# Mutating a minibinder against a histidine kinase

Target, a histidine kinase sequence from Hyphomicrobiales: MDMNTAPIFAPPDNPCELRGDHRPVDLVFLSRQTGGDRALEEEVLRLFAKQAAMLGDDLRTLTDNEQRKRQAHTLKGAARAIGAFGLADHALQIETEPDNPAPVTALLREVGTVRDYIASLLR

Starting binder, 67 residues: SKEKFIALFKKLKKYSPEDAYILVGLIFKQIGIPKEEMLELFREFFADDDEEEYEEALEEFMEILDQ

Folding the sequences together gives this model.
Amino acid sequence: MDMNTAPIFAPPDNPCELRGDHRPVDLVFLSRQTGGDRALEEEVLRLFAKQAAMLGDDLRTLTDNEQRKRQAHTLKGAARAIGAFGLADHALQIETEPDNPAPVTALLREVGTVRDYIASLLR
Amino acid sequence: SKEKFIALFKKLKKYSPEDAYILVGLIFKQIGIPKEEMLELFREFFADDDEEEYEEALEEFMEILDQ
């Protein structure tokens, strides 16, 4: 019955995921900001997931460098505020080099990862 | 509801004022808080800042609200 539960130390398929604290959202950080209010955490995460999807779409479709830099700055700040620090790092890269298309694919992948993680928490 | 988001904003402001007003601006806009009320809240939280820093932060906050 519980044999389907993988132990925390299961061999990783991806070496970059060896550490047990590389979750898409740092829930310890978020809990400190909400004072442990689970209902507030869930509402903030739900609202953030929607905003992250919209801002990610902007970064994929906008061609104006100042607009892209602006939206990346906004996504970075919001992501840092909820503890999505990996996503914030991707947004910073775009904010710094708004005319470079290469970081957008990695950012969109991380937006998807964060949204999937949040969806699993709200289930 | 709005009171809980204000409490979150106060804690985030101590950690990072910019991250705080970005997140709260997005949240308040999404849940339909009137723009004038959001601006009153912003002014209250930044009342102690020098005028130049306040004006720069206000411009950024207003851009978030207008997105």

The site is largely helical. Target Leu40, Val44, Leu47, Ala78, Ala81 and Ile82 offer nonpolar surface, accompanied by charged Asp37, Glu43, Arg70 and Arg80. The binder meets it with helices 1, 2 and 4. All structures and outcomes here are computer predictions, not measurements.

## I27L + E60Q

Q: Binder Ile27 rests on target Leu47, and Glu60 hydrogen-bonds to target His73. Would I27L + E60Q outcompete the starting design?

A: Plausibly not; they are predicted to be evenly matched, so the start stays. Leu27 adds target Val44, while Gln60 only grazes His73. Both changes may be mild, or they may cancel.

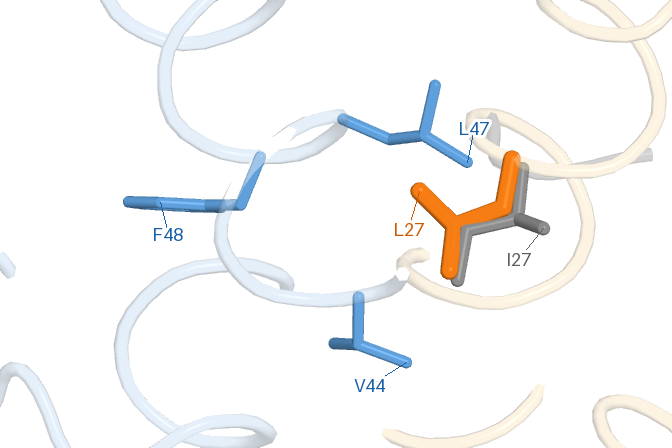
I27L by target Val44, Leu47 and Phe48, with the old side chain gray, the new orange and the target blue. Only one of the repeated predictions is pictured each time, with dashes for its possible hydrogen bonds; the description keeps to bonds found in a majority of the models.

## L8E + I27L

Q: Binder Leu8 lies against target Gln33 and Thr34, and Ile27 against target Leu47. Does L8E + I27L raise, lower or preserve binding?

A: It lowers predicted binding sharply, and no reliable arrangement emerges. Since the previous trial tolerates Leu27, suspicion falls on Glu8, a charge replacing nonpolar packing.

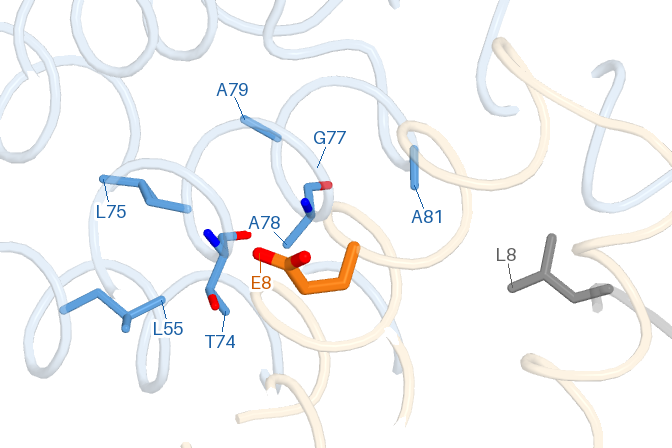
L8E overlaid on the earlier design's pose, with target Leu55, Thr74, Ala78 and Ala81 among the residues drawn.

## K4L + F5Y + L12V + E18Q

Q: Binder Lys4 pairs with target Asp37, Phe5 covers target Leu40, Glu43, Val44 and Leu47, Leu12 meets target Gln33 and Ala81, and Glu18 hydrogen-bonds to target His73. Could these four mutations weaken the interaction?

A: Yes, the model weakens it greatly. Tyr5 hydrogen-bonds to Glu43 but loses Val44, and Val12 keeps its partners. The Asp37 salt bridge and His73 bond vanish, perhaps outweighing the gain.

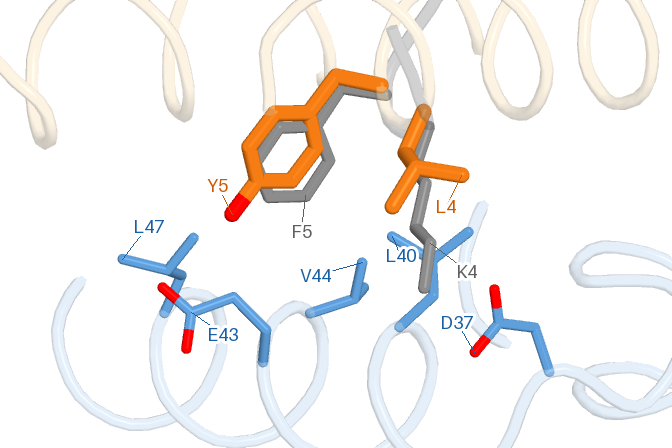
F5Y and K4L beside target Asp37, Leu40, Glu43, Val44 and Leu47.

## Y15V + I22N

Q: Binder Tyr15 touches target Phe29, and Ile22 sits over target Thr74, Gly77 and Ala78. How should Y15V + I22N rank against the best design so far?

A: Below it in predicted binding. Val15 no longer reaches Phe29, and polar Asn22 loses Ala78. Reduced nonpolar coverage is a likely cause.

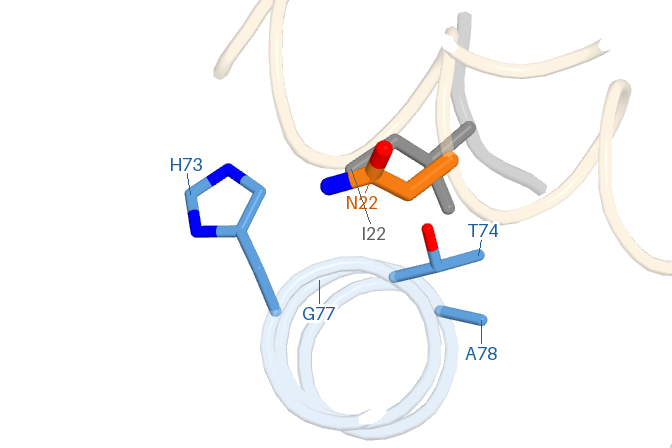
I22N near target His73, Thr74, Gly77 and Ala78.

## K11R + Y15L + L23V + E63D

Q: Binder Lys11 touches target Gln33, Tyr15 meets target Phe29, Leu23 covers target Ala78, Ala81 and Ile82, and Glu63 pairs with target Arg70. Do these mutations tighten or loosen binding?

A: They loosen it considerably, by prediction. Arg11 bonds to Gln33's backbone, but the other replacements lose Phe29, Ile82 and the Arg70 salt bridge. Even chemically similar side chains apparently need enough reach.

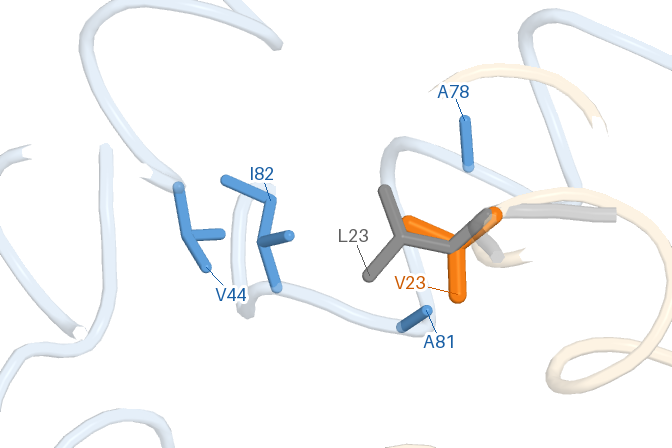
L23V facing target Val44, Ala78, Ala81 and Ile82.

## F5W + L26F + I31M + E63Y

Q: Binder Phe5 covers the patch around target Val44, Leu26 touches target Gln51 and Thr74, Ile31 meets target Leu47, and Glu63 pairs with target Arg70. Would these mutations make the binder better?

A: Probably not; it is predicted to be worse. Trp5 and Met31 keep their partners, and Phe26 adds target Phe48, Ala52, Leu55 and Ala78. Tyr63 gives up the salt bridge, a possible cost that extra packing fails to repay.

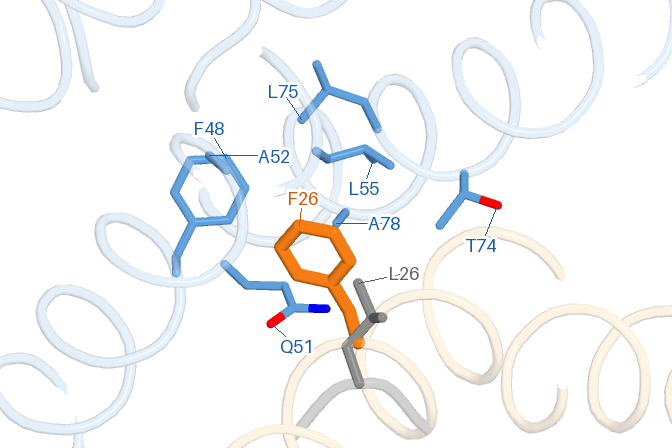
L26F among target Phe48, Gln51, Ala52, Leu55, Thr74 and Ala78.

## F5E + L8F

Q: Binder Phe5 lies on target Leu40, Glu43, Val44 and Leu47, and Leu8 on target Gln33 and Thr34. Would F5E + L8F outcompete the best design so far?

A: No, it is expected to lose badly. Phe8 extends to Leu40 and Val44, but Glu5 abandons the ring's packing and sits near Glu43, where like charges probably repel.

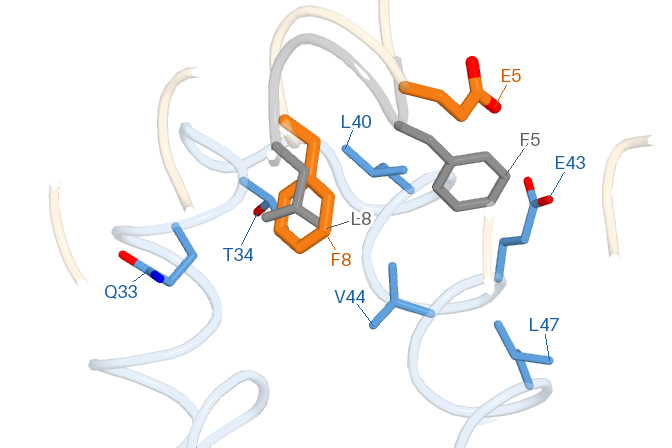
L8F and F5E with target Gln33, Thr34, Leu40, Glu43, Val44 and Leu47.

## L8A + D19S + Q30E + E63L

Q: Binder Leu8 touches target Gln33 and Thr34, Asp19 and Glu63 pair with target Arg80 and Arg70, and Gln30 hydrogen-bonds to target Gln51. Do these mutations raise, lower or preserve binding?

A: They lower it steeply in the model, leaving the binder's placement uncertain. Removing both arginines' acidic partners could be responsible, though no mutation is isolated.

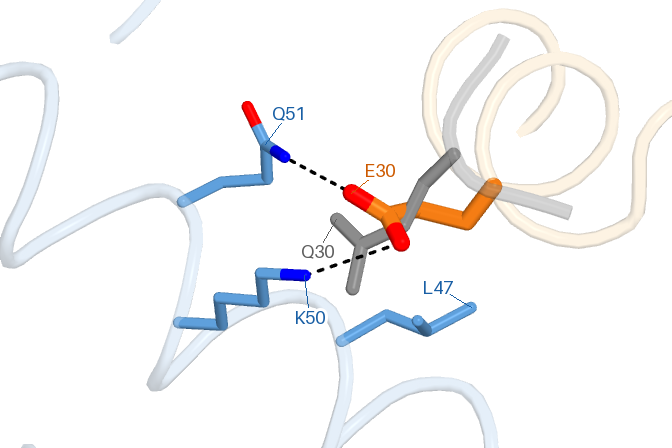
Q30E near target Leu47, Lys50 and Gln51.

## I22T + L26Q + E60Q + Q67V

Q: Binder Ile22 and Leu26 both rest on target Thr74, while Glu60 and Gln67 hydrogen-bond to target His73 and Gln71. Could these mutations weaken the interaction?

A: Yes, a large loss is predicted. Thr22 and Gln26 keep their neighbors but are more polar, which may suit this surface poorly. Both hydrogen bonds also disappear.

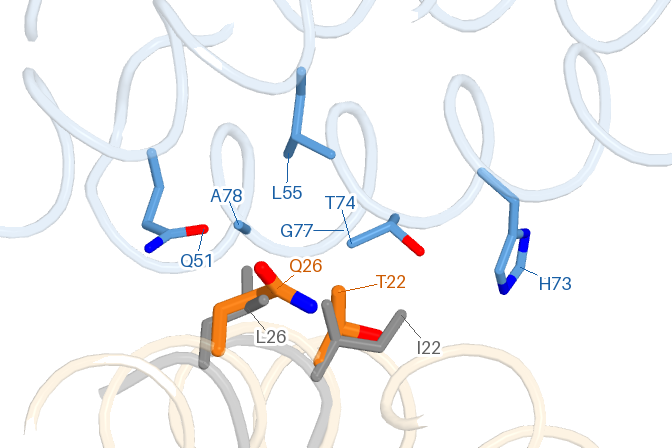
I22T and L26Q by target Gln51, Leu55, Thr74, Gly77 and Ala78.

## F5L + D19E + Q30F + E63Y

Q: Binder Phe5 and Gln30 both touch target Leu47, while Asp19 and Glu63 pair with target Arg80 and Arg70. How should this variant rank against the best design so far?

A: Far below it, as computed. The model finds no dependable placement, so contacts cannot explain the drop.

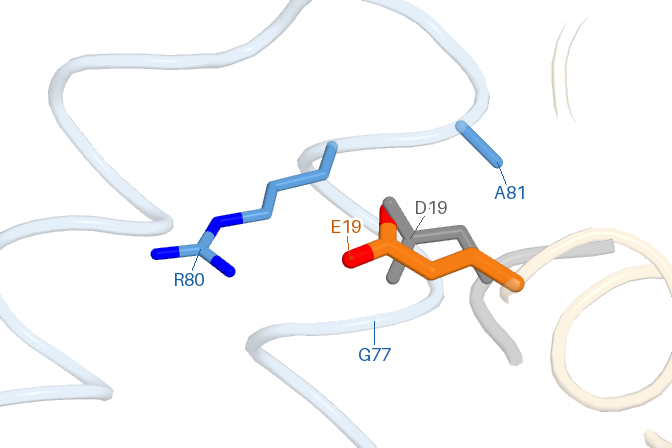
D19E near target Gly77, Arg80 and Ala81.

## K11L + L12F + Y15A + L23F

Q: Binder Lys11 and Leu12 touch target Gln33, Tyr15 meets target Phe29, and Leu23 covers target Ala78, Ala81 and Ile82. Do these mutations tighten or loosen binding?

A: They loosen modelled binding greatly. Leu11 adds target Thr34 and Phe23 adds target Val44 and Phe48, but Ala15 loses Phe29. Unchanged binder residues 5, 18 and 22 also lose contacts, suggesting that the new bulk shifts the fit.

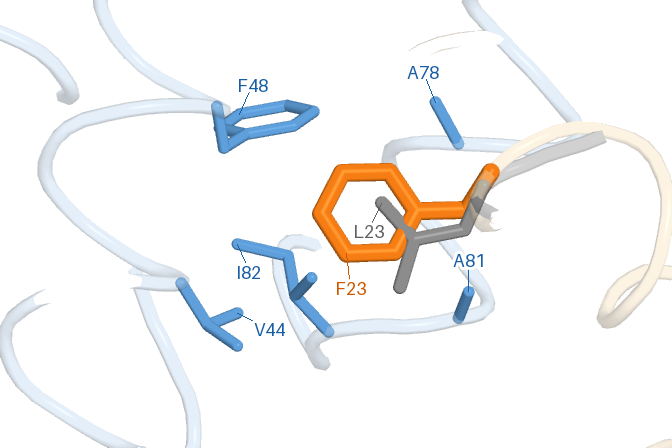
L23F among target Val44, Phe48, Ala78, Ala81 and Ile82.

## F5W + L8F + I27F + F28Y

Q: Binder Phe5 and Ile27 touch target Leu47, Leu8 meets target Gln33 and Thr34, and Phe28 has no stable partner. Would these mutations make the binder better?

A: Probably, yes; predicted binding improves, and all four carry forward. Trp5 retains its patch, Phe8 adds target Leu40 and Val44, and Phe27 adds target Val44, Phe48 and Gln51. Tyr28 still makes no lasting contact. The rings plausibly fill the surface around Val44 together, offsetting contacts lost by binder Gln30 and Ile31.

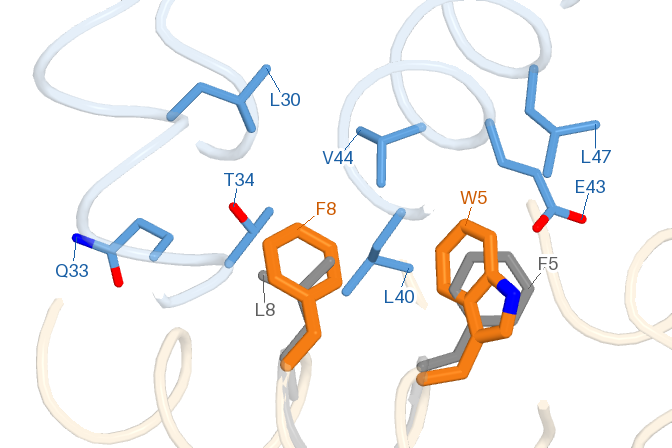
F5W and L8F against target Leu30, Gln33, Thr34, Leu40, Glu43, Val44 and Leu47.

## Y15W + F27I

Q: Binder Tyr15 touches target Phe29, and Phe27 spans target Val44, Leu47, Phe48 and Gln51. Would Y15W + F27I outcompete the best design so far?

A: No, it is predicted to lose. Trp15 adds target Arg80 and Phe85, while Ile27 retains only Leu47. This hints that the ring at 27 matters, although Trp15 could share the blame.

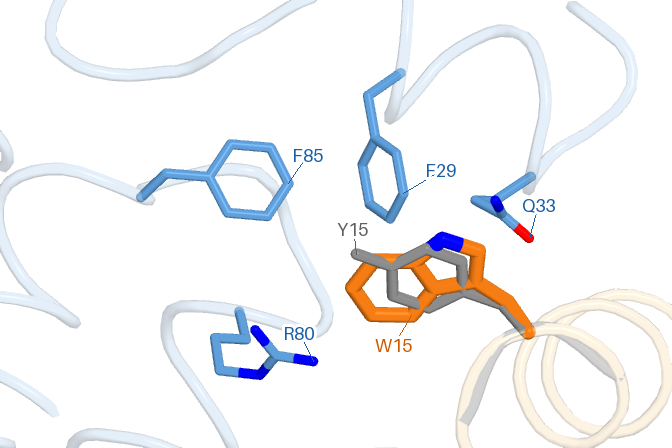
Y15W beside target Phe29, Gln33, Arg80 and Phe85.

## K4E + Q67L

Q: Binder Lys4 pairs with target Asp37, and Gln67 hydrogen-bonds to target Gln71. Does K4E + Q67L raise, lower or preserve binding?

A: It lowers predicted binding. Glu4 probably turns attraction to Asp37 into repulsion, and the Leu67 side chain cannot hydrogen-bond.

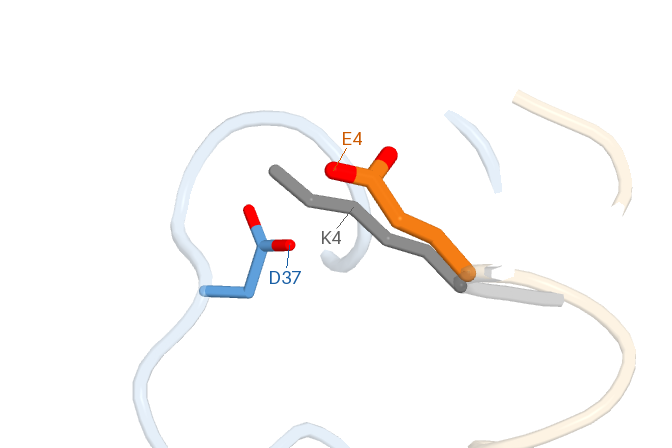
K4E next to target Asp37.

## I33L + M38A

Q: Binder Ile33, in a loop, and Met38, in helix 3, make no lasting target contact. Could I33L + M38A weaken the interaction?

A: Unlikely; it is predicted to strengthen it greatly, and both carry forward. Neither new residue engages the target, though binder Ile64 now meets target Thr74. The binder's helices may settle differently, but contacts alone do not explain so large a gain.

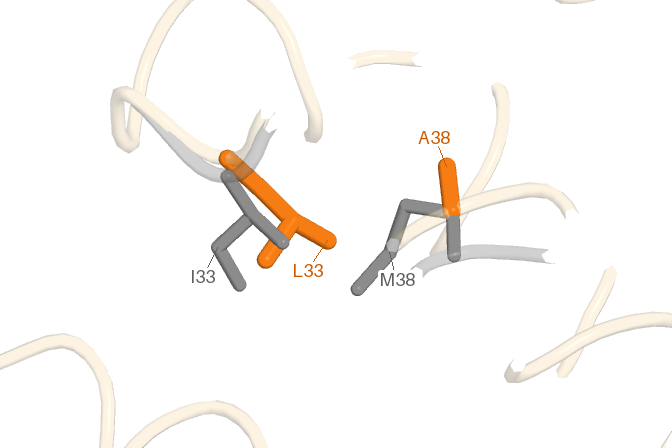
I33L and M38A, with no target residue close enough to draw.

## E55K + I64F

Q: Binder Glu55 has no stable target partner, and Ile64 touches target Thr74. How should E55K + I64F rank against the best design so far?

A: Below it, by prediction. Lys55 remains unengaged and Phe64 keeps Thr74, but binder Phe27 loses target Val44 and Gln67 loses its bond to target Gln71. The larger ring may disturb the fit.

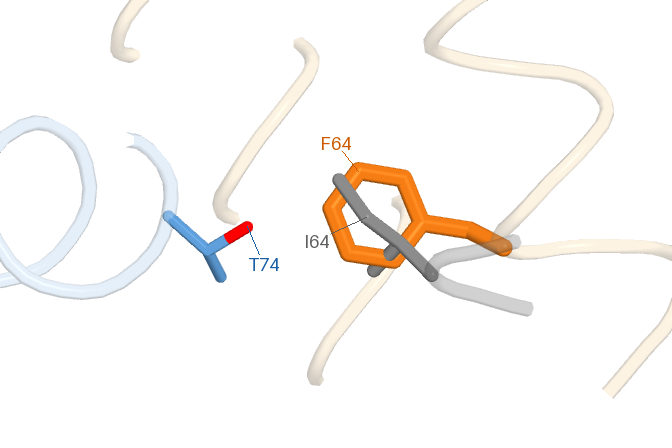
I64F against target Thr74.

## L12I + E56K

Q: Binder Leu12 touches target Gln33 and Ala81, while Glu56 makes no lasting contact. Does L12I + E56K tighten or loosen binding?

A: Seemingly neither, in the model, so neither mutation is kept. Ile12 retains only Ala81 and Lys56 stays unengaged, suggesting that this Gln33 contact is dispensable.

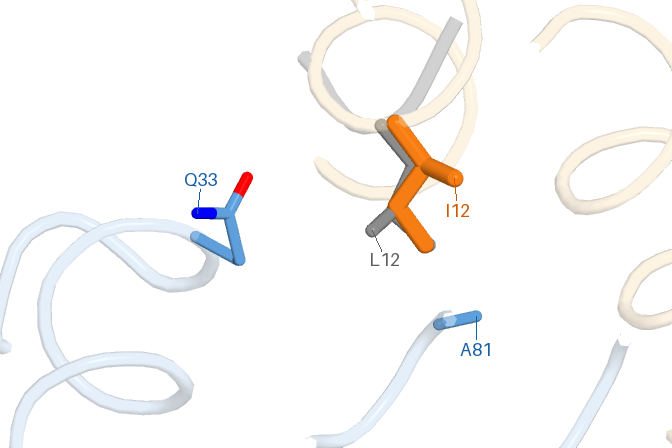
L12I near target Gln33 and Ala81.

## The final design

The best design carries F5W + L8F + I27F + F28Y + I33L + M38A. It is predicted to bind far better than the start, with a confidently modelled interface.

Final binder: SKEKWIAFFKKLKKYSPEDAYILVGLFYKQIGLPKEEALELFREFFADDDEEEYEEALEEFMEILDQ

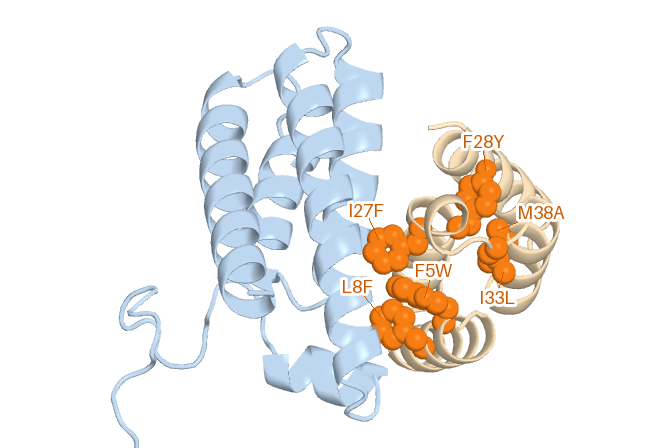
The final complex, with the target pale blue, the binder pale orange and the mutated side chains as orange spheres.

## What this target wants

The predictions favor aromatic binder residues at 5, 8 and 27, together covering the surface around target Val44 and Leu47. They also favor nonpolar side chains at binder 12, 22, 23, 26 and 64, and Tyr15 reaching target Phe29. Binder Leu33 and Ala38 help as a pair, apparently indirectly.

Around this core, the favored designs pair binder Lys4, Asp19 and Glu63 with target Asp37, Arg80 and Arg70. Binder Glu18 and Gln67 hydrogen-bond to target His73 and Gln71.

Most mutations are tested in groups, so individual lessons remain inferences. The predictions disfavor acids at binder 4, 5 or 8, polar replacements at 22 or 26, shorter side chains at 15 or 23, and giving up salt bridges. Extra bulk is no guarantee: the variants with phenylalanine at 12, 23, 26 or 64 all fare worse.